# Substitutions in an antibody Fv against the protease Prp

The target is the ribosomal processing cysteine protease Prp from a Bacillota bacterium.

Target sequence: MITVSVKRDQDKRVASFSVSGHSGFAERGQDIVCAGVSAVVQTTILGLQDVLAIDCSGSQRDGQIVCSLPILEPGLRLKADILVETMLLGLTAIASSYAEYIQVLDLKEV

Starting Fv, with heavy (HC) and light (LC) chains each numbered sequentially: VH: EVQLVESGGGLVQPGGSLRLSCAASGFSVLSSHMHWVRQAPGKGLEWVGLIILRLRRTIYDPKFQDRATISADNSKNTAYLQMNSLRAEDTAVYYCARWKNGYLEYWGQGTLVTVSS VL: DIQMTQSPSSLSASVGDRVTITCRASRDIDGSLNWYQQKPGKAPKVLIYYADYLAEGVPSRFSGSGSGTDYTLTISSLQPEDFATYYCLQYDDYPFTFGQGTKVEIK

Computed backbone of the complex, before any changes:
Amino acid sequence: MITVSVKRDQDKRVASFSVSGHSGFAERGQDIVCAGVSAVVQTTILGLQDVLAIDCSGSQRDGQIVCSLPILEPGLRLKADILVETMLLGLTAIASSYAEYIQVLDLKEV
Amino acid sequence: EVQLVESGGGLVQPGGSLRLSCAASGFSVLSSHMHWVRQAPGKGLEWVGLIILRLRRTIYDPKFQDRATISADNSKNTAYLQMNSLRAEDTAVYYCARWKNGYLEYWGQGTLVTVSS
Amino acid sequence: DIQMTQSPSSLSASVGDRVTITCRASRDIDGSLNWYQQKPGKAPKVLIYYADYLAEGVPSRFSGSGSGTDYTLTISSLQPEDFATYYCLQYDDYPFTFGQGTKVEIK
């Protein structure tokens, strides 16, 4: 099962997220759940790092991706929030169709 | 460790051309906004332009747009500034810098270009 | 282009003095202004971003303020290492433009 964990700050904005685990839907190279999740997450990270020039601190190792947003000025923060909230909508849509293979844990005030 | 090293400066005659290099280490030029800034001796800082390599987007100060080309080579992790039709007023130290989180955080040491007859 | 008018062009001050440097933009830049310090023979270093955010590792005697067109860098108690040239940079619109600089010298 893929687990997406979201931590929010006191203003209910995403402070960090992590993606870990494997769906178990199919063999490697044929697992459309893993492929879809990876595409949505990696596109979001490209938007944060390459388009917005945000230092999304974290690691990608052992089947886990972690991204923490730094302190950002208000205009840049708004753009980052749009990307991350859109990512979460996409992941939640996948989870709705493949509930046995992915879960999204969106925790407030961590 | 993040490092930027400019090179390719030197003496050039008026009307000549020069290609400056900015070798990066500790981060990827592909995932960065790379800027060029120059400073004439005893003068202030002047923004030349930038590249966002993954988007293939370059933006210039209009005064340089007809004679400057900013490019990058991901395989060498290096950004470039090509200047043509050089004039005496182009004599400056040229810096490359990485824009991150809303400001130019990391700068190279600069490379001096001298344009004289 | 957005013109940045920085004042004064230079000042002389003693260690312990309070120093104020201003930048005025030719139009509203909505806080999109950074302050840089440059020592002779060195590359610039960021002090303040987005008008009043202190960059990592920068001493708290540096502060920024302002909005709209008028911005200020303040050094609350000048130290020997603060004798340098200071620049504002606007990044609200391309091309990015620097102020002409303020040289802070030992009195």

All structures here are computed, so every effect on binding is a prediction, not a measurement.

## LC Y91R

Is LC Y91R predicted to bind more strongly than the starting design, or more weakly? Much more strongly. LC Tyr91, in CDR-L3, only grazes target Glu73, whereas arginine forms a salt bridge with this loop residue. Pairing opposite charges probably explains the gain, which comes even though HC Arg54 loses contact with target Leu46. This mutant becomes the current lead.

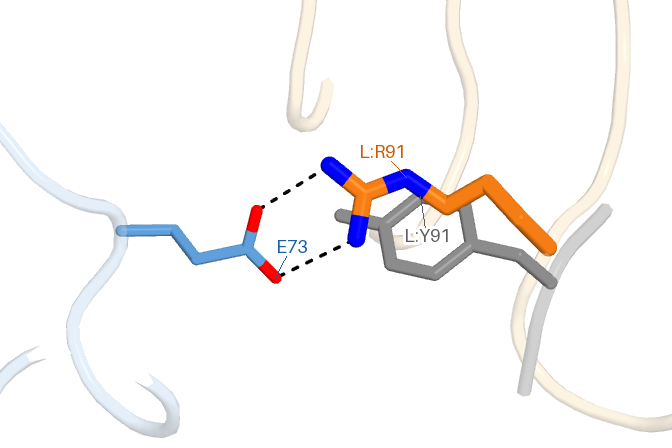
LC Y91R beside target Glu73, with the old side chain gray, the new one orange and target residues blue. The close-ups each come from a single predicted structure, whose polar contacts are dashed; only those that persist from model to model count as bonds in the text.

## LC R91G

A quick check on LC R91G: gain, loss or wash? A large predicted loss. Glycine has no side chain to reach target Glu73, so the salt bridge disappears. HC His33 also loses its hydrogen bond to the backbone of target Asp50, and the contact with target Leu72 passes from HC Asn101 to LC Tyr50. LC Arg91 stays.

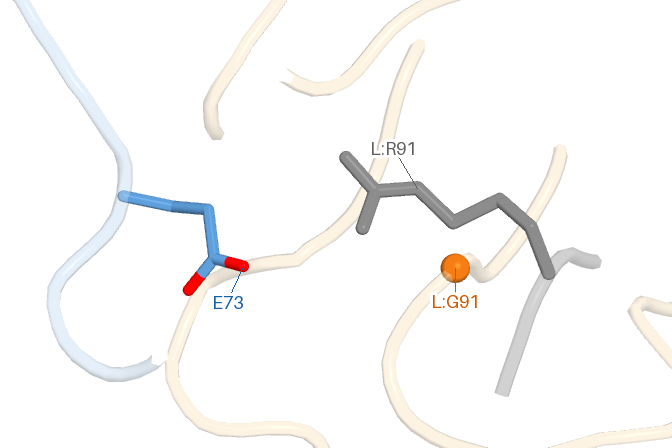
LC R91G beside target Glu73.

## HC H33E+R54N+K100N+G102Y

If we make HC H33E+R54N+K100N+G102Y, do we lose affinity? Yes, predicted affinity falls sharply, and no reliable bound arrangement emerges. In the current lead, HC His33 hydrogen-bonds to the target backbone, while HC Arg54 and Lys100 meet target Asp50 and Asp55. Removing two positive charges and adding a negative one may suit this acidic surface poorly, but no single substitution can be blamed. None is kept.

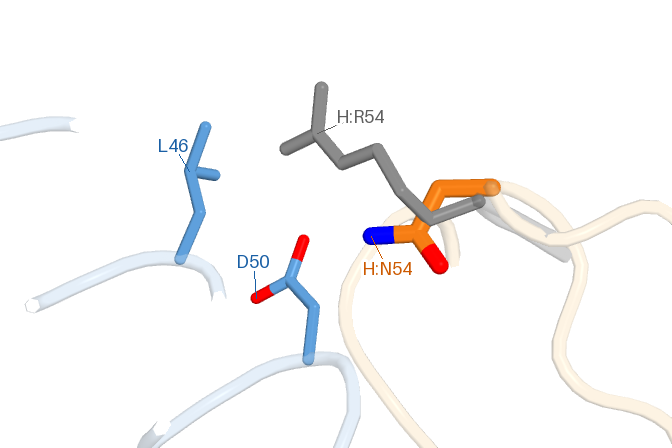
HC R54N overlaid on the earlier pose, with target Leu46 and Asp50.

## HC H33F+N101H and LC Y50N+R91Y

Does HC H33F+N101H with LC Y50N+R91Y make a stronger binder or a weaker one? A far weaker one by prediction, with its placement uncertain. The set removes the salt bridge to target Glu73, the ring lying against target Pro74, and two side chains that hydrogen-bond to the target backbone. Any of these losses could contribute, and the current lead stands.

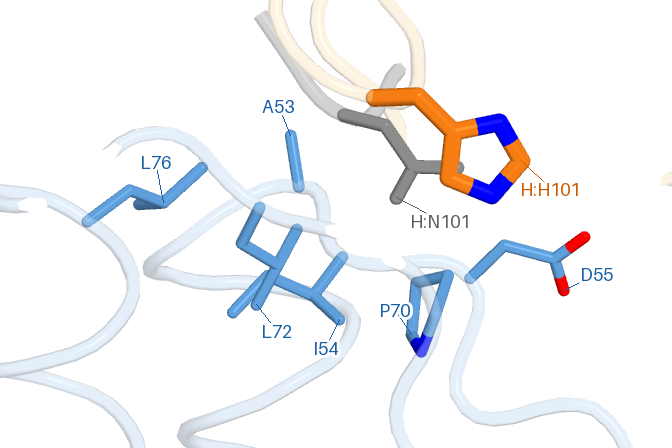
HC N101H overlaid on the earlier pose, near target Ala53, Asp55 and Leu72.

## HC I52R+L55Q+N101F and LC Y50F

Is HC I52R+L55Q+N101F with LC Y50F a gain, a loss or a wash? A large computed loss, so the set is dropped. Phenylalanine cannot copy the side-chain hydrogen bond from HC Asn101 to the backbone of target Asp55, and glutamine is a more polar partner for target Val51 than HC Leu55. With four substitutions and no trustworthy model of the complex, the cause remains open.

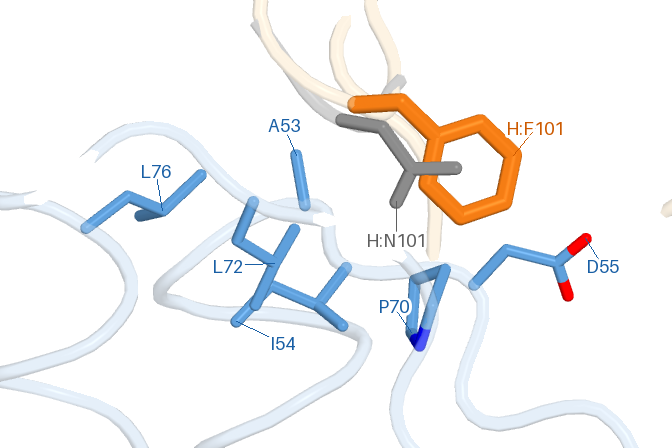
HC N101F overlaid on the earlier pose, near target Ala53, Asp55 and Leu72.

## LC R91N

Does LC R91N cost affinity? Yes, modelled affinity drops steeply. Asparagine, short and neutral, only brushes target Glu73, and HC Asn101 loses contact with target Leu72. Polarity alone apparently cannot replace the reach and charge of LC Arg91, which is retained.

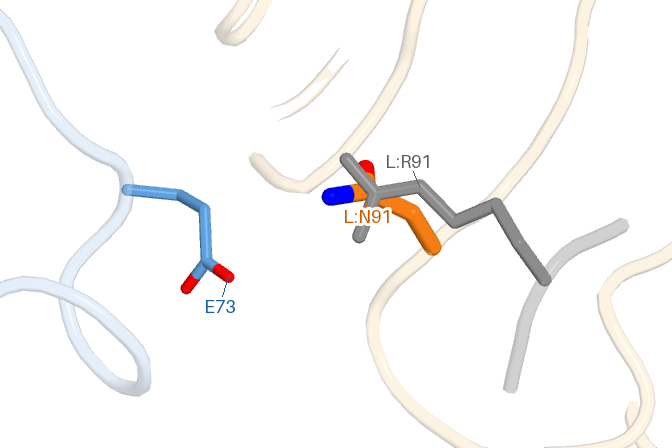
LC R91N beside target Glu73.

## HC W99L+K100R and LC S32Y+D52S

Which describes HC W99L+K100R with LC S32Y+D52S: stronger than the current lead, or weaker? Weaker, as predicted binding goes, and it is set aside. HC Arg100 gains a salt bridge to target Asp55 but gives up lysine's contacts with target Ala53 and Ile54. LC Tyr32 newly meets target Glu73, while HC position 99 stays marginal and LC position 52 stays out of contact. Added contacts evidently do not guarantee a gain.

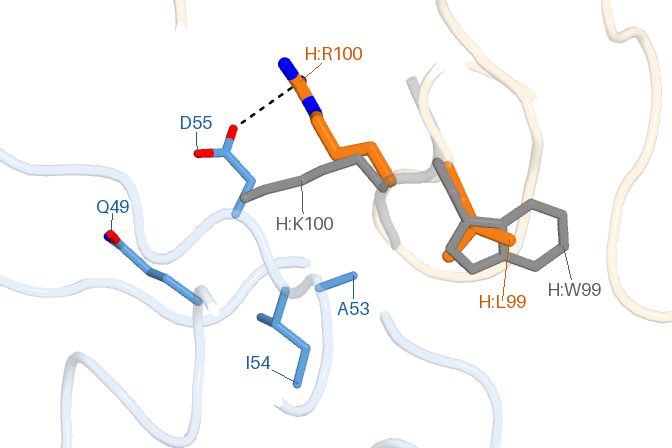
HC W99L+K100R with target Gln49, Ala53, Ile54 and Asp55.

## HC K100V

How does HC K100V come out: gain, loss or wash? A predicted gain. HC Lys100, in CDR-H3, lies along target Ala53, Ile54 and Asp55. Valine touches only the last of these, and HC Arg54 regains target Leu46. The contacts do not clearly explain the improvement, though a compact, branched residue may steady the loop. This mutant becomes the current lead.

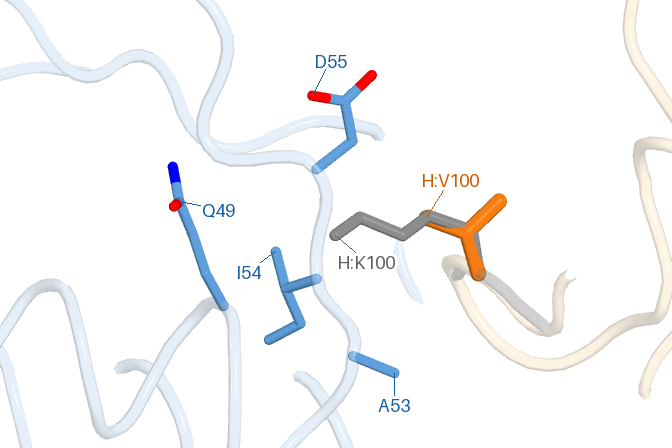
HC K100V with target Gln49, Ala53, Ile54 and Asp55.

## LC Y53M

If we make LC Y53M, does affinity fall? No, predicted affinity holds. LC Tyr53, in CDR-L2, rests against target Ile71, Glu73 and Pro74, and methionine keeps only the Glu73 contact. The ring's wider coverage seems dispensable, but the current lead is unchanged.

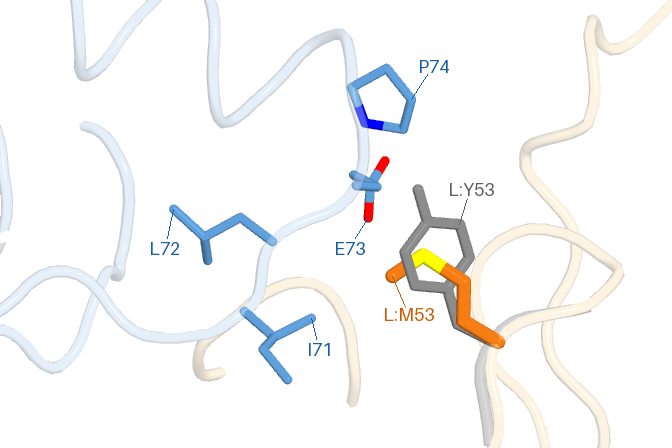
LC Y53M with target Ile71, Leu72, Glu73 and Pro74.

## HC L55M

Is the HC L55M mutant a stronger binder or a weaker one? Neither; it is expected to bind about equally. Leucine and methionine both offer target Val51 a hydrophobic partner from CDR-H2. Hydrogen bonds from HC Ser31 to target Asp50 and from HC His33 to the target Val51 backbone are lost at no evident cost. Leucine stays.

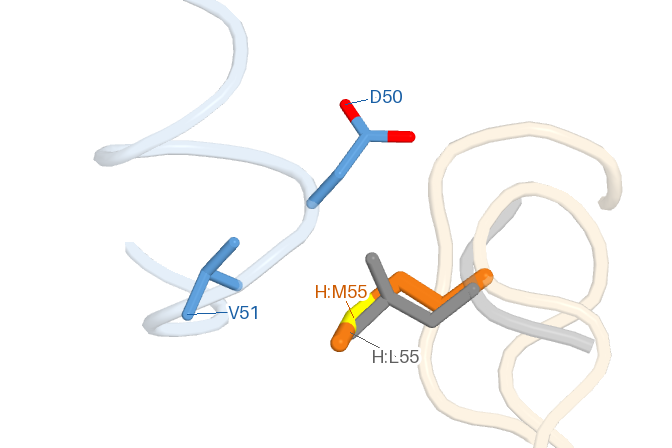
HC L55M with target Asp50 and Val51.

## LC A55M

A quick check on LC A55M: gain, loss or wash? A computed wash. Neither residue at this CDR-L2 position makes lasting contact with the target, which probably explains the indifference. The current lead stands.

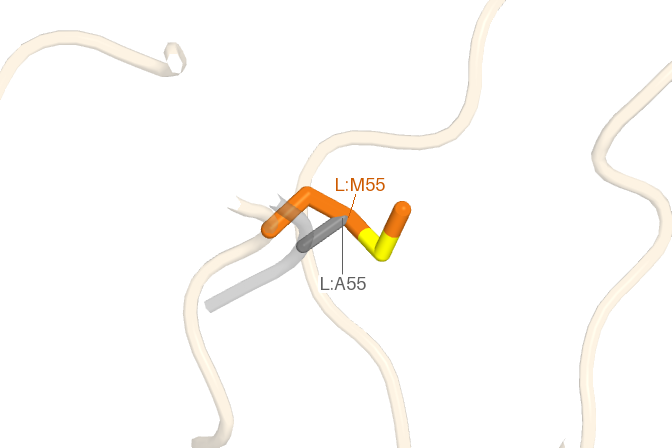
LC A55M, with no target residue close enough to draw.

## HC R56G

Do we lose affinity with HC R56G? No, modelled affinity is kept. HC Arg56, in CDR-H2, has no consistent partner on the target, and neither does glycine. A positive charge seems to add little when unpaired. The current lead is again unchanged.

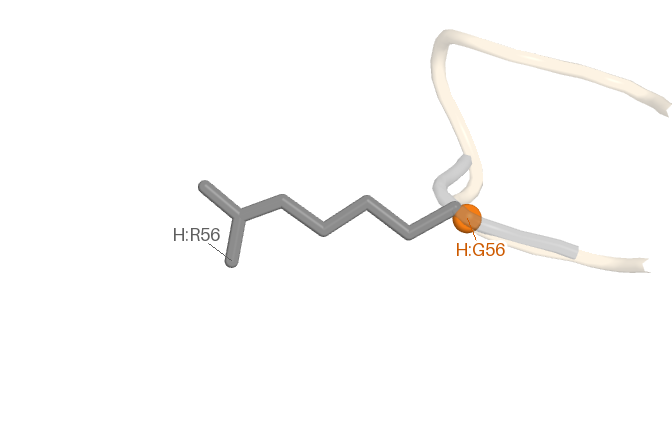
HC R56G, with no target residue close enough to draw.

## LC D52S

Does LC D52S strengthen binding or weaken it? Neither, by prediction, and it is not adopted. Neither side chain engages the target. This suggests that LC D52S alone did not cause the decline of the earlier four-substitution mutant containing it.

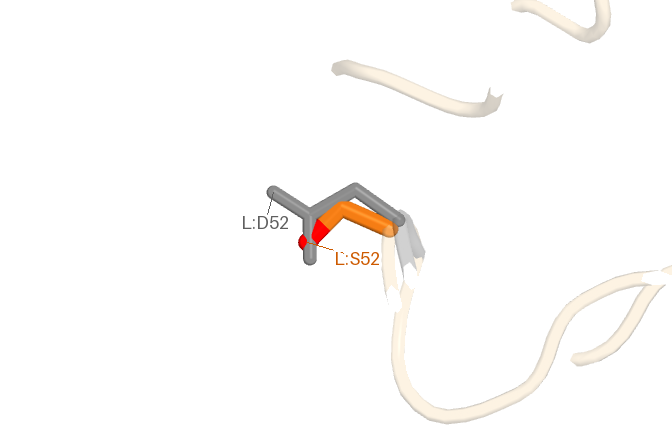
LC D52S, with no target residue close enough to draw.

## LC Y50H

Is LC Y50H a gain, a loss or a wash? A predicted loss. LC Tyr50 lies against target Glu73 and Pro74, but the smaller histidine reaches only the glutamate. Aromatic rings often stack well on proline, so the missing contact is a plausible cause. Tyrosine is retained.

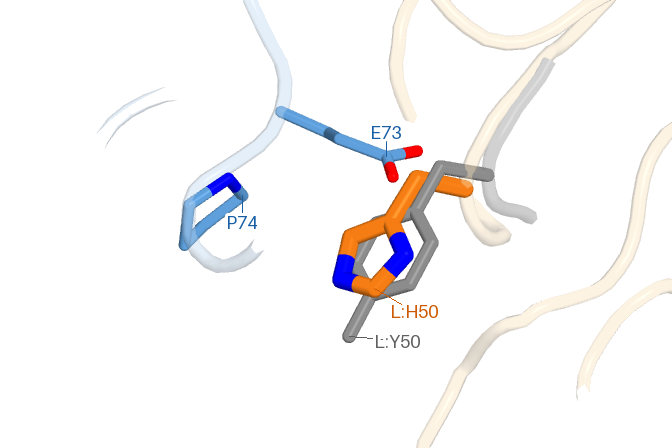
LC Y50H with target Glu73 and Pro74.

## HC R54S

If we make HC R54S, do we lose affinity? No, computed affinity is about the same. HC Arg54 leans on Leu46 and forms a salt bridge with Asp50 in a target helix. Serine instead hydrogen-bonds to that aspartate, while HC Ser31 loses its own bond to it. This salt bridge appears replaceable, although the current lead keeps arginine.

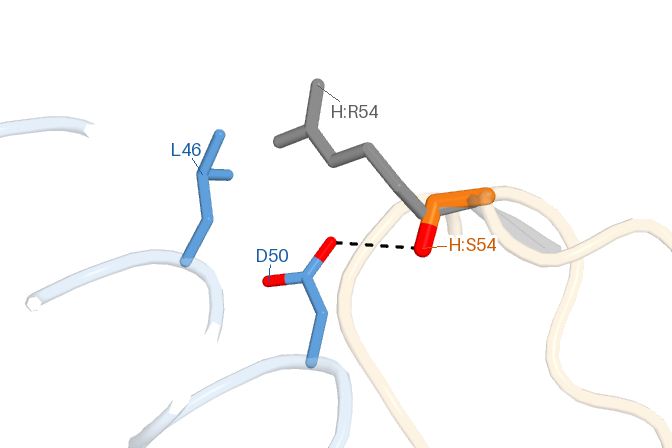
HC R54S with target Leu46 and Asp50.

## HC R56G and LC Y53M+A55M+Y94D

Is HC R56G with LC Y53M+A55M+Y94D stronger than the current lead, or weaker? It is predicted to be stronger, and all four substitutions carry forward. LC Met53 keeps only target Glu73 among tyrosine's partners, and the other positions make no stable contact before or after, so contacts do not explain the gain. Three substitutions are neutral singly, but LC Y94D is never tested alone, so either it or the combination could be responsible.

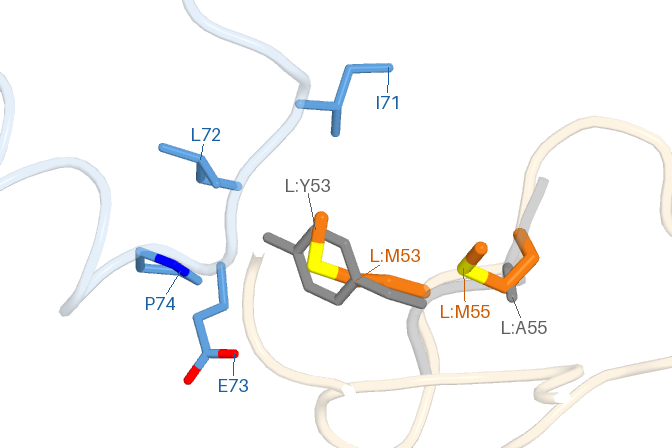
LC Y53M+A55M with target Ile71, Leu72, Glu73 and Pro74.

## HC S31R

What about HC S31R: gain, loss or wash? A predicted wash. In CDR-H1, serine's hydrogen bond to target Asp50 gives way to a salt bridge, with packing against target Gln49 and Asp50. HC Arg54 already pairs with that aspartate and now loses target Leu46, so a second arginine may be redundant. Serine stays.

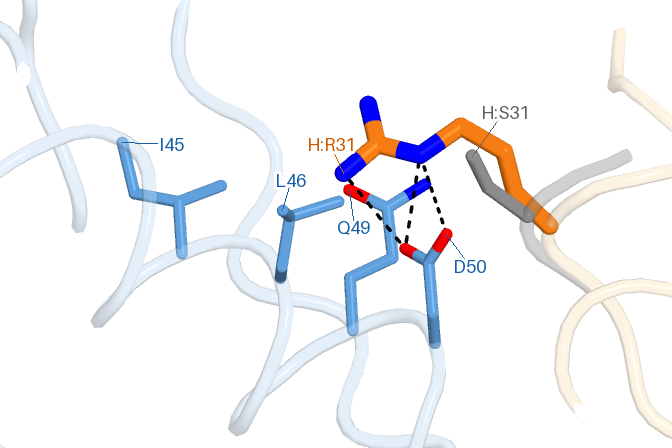
HC S31R with target Ile45, Leu46, Gln49 and Asp50.

## HC R54W

Does HC R54W cost affinity? Yes, predicted affinity falls greatly, and the Fv can no longer be placed with confidence. Tryptophan cannot reproduce arginine's salt bridge to target Asp50, but uncharged serine is tolerated, so the rigid, bulky ring is the likelier problem. The substitution is dropped.

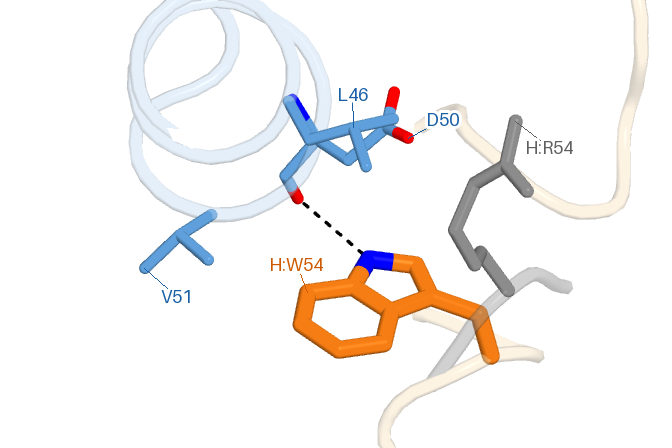
HC R54W with target Leu46, Asp50 and Val51.

## The final design and what Prp wants

The best design overall carries HC R56G+K100V and LC Y53M+A55M+Y91R+Y94D. It is predicted to bind far better than the start, with a confidently modelled interface.

Final sequence: VH: EVQLVESGGGLVQPGGSLRLSCAASGFSVLSSHMHWVRQAPGKGLEWVGLIILRLGRTIYDPKFQDRATISADNSKNTAYLQMNSLRAEDTAVYYCARWVNGYLEYWGQGTLVTVSS VL: DIQMTQSPSSLSASVGDRVTITCRASRDIDGSLNWYQQKPGKAPKVLIYYADMLMEGVPSRFSGSGSGTDYTLTISSLQPEDFATYYCLQRDDDPFTFGQGTKVEIK

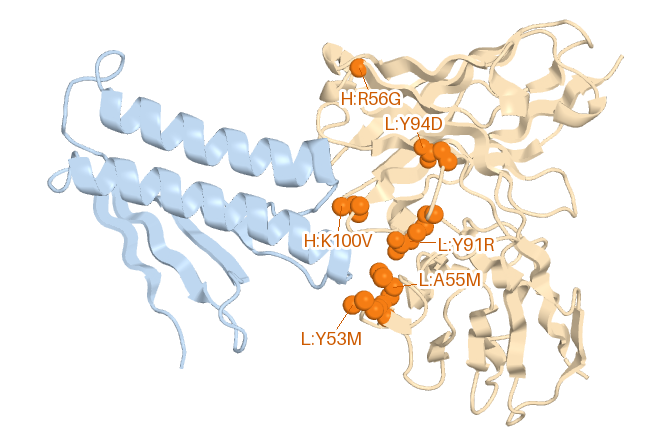
The final complex, with the target pale blue, the binder pale orange and side chains that differ from the start as orange spheres.

Most clearly, the predictions favor a long, positive side chain at LC position 91, where arginine pairs with target Glu73. They also favor tyrosine at LC position 50, against target Pro74, and compact valine over lysine at HC position 100, beside target Asp55. HC His33 and Asn101 supply hydrogen bonds to the target backbone and look worth keeping, though neither is varied alone. Target Asp50 appears to want a polar partner at HC position 54, where arginine or serine serves.

The predictions argue against glycine, asparagine or tyrosine at LC position 91, histidine at LC position 50, tryptophan at HC position 54, and replacing several central contact residues at once. Further salt bridges to this acidic surface bring no automatic predicted benefit.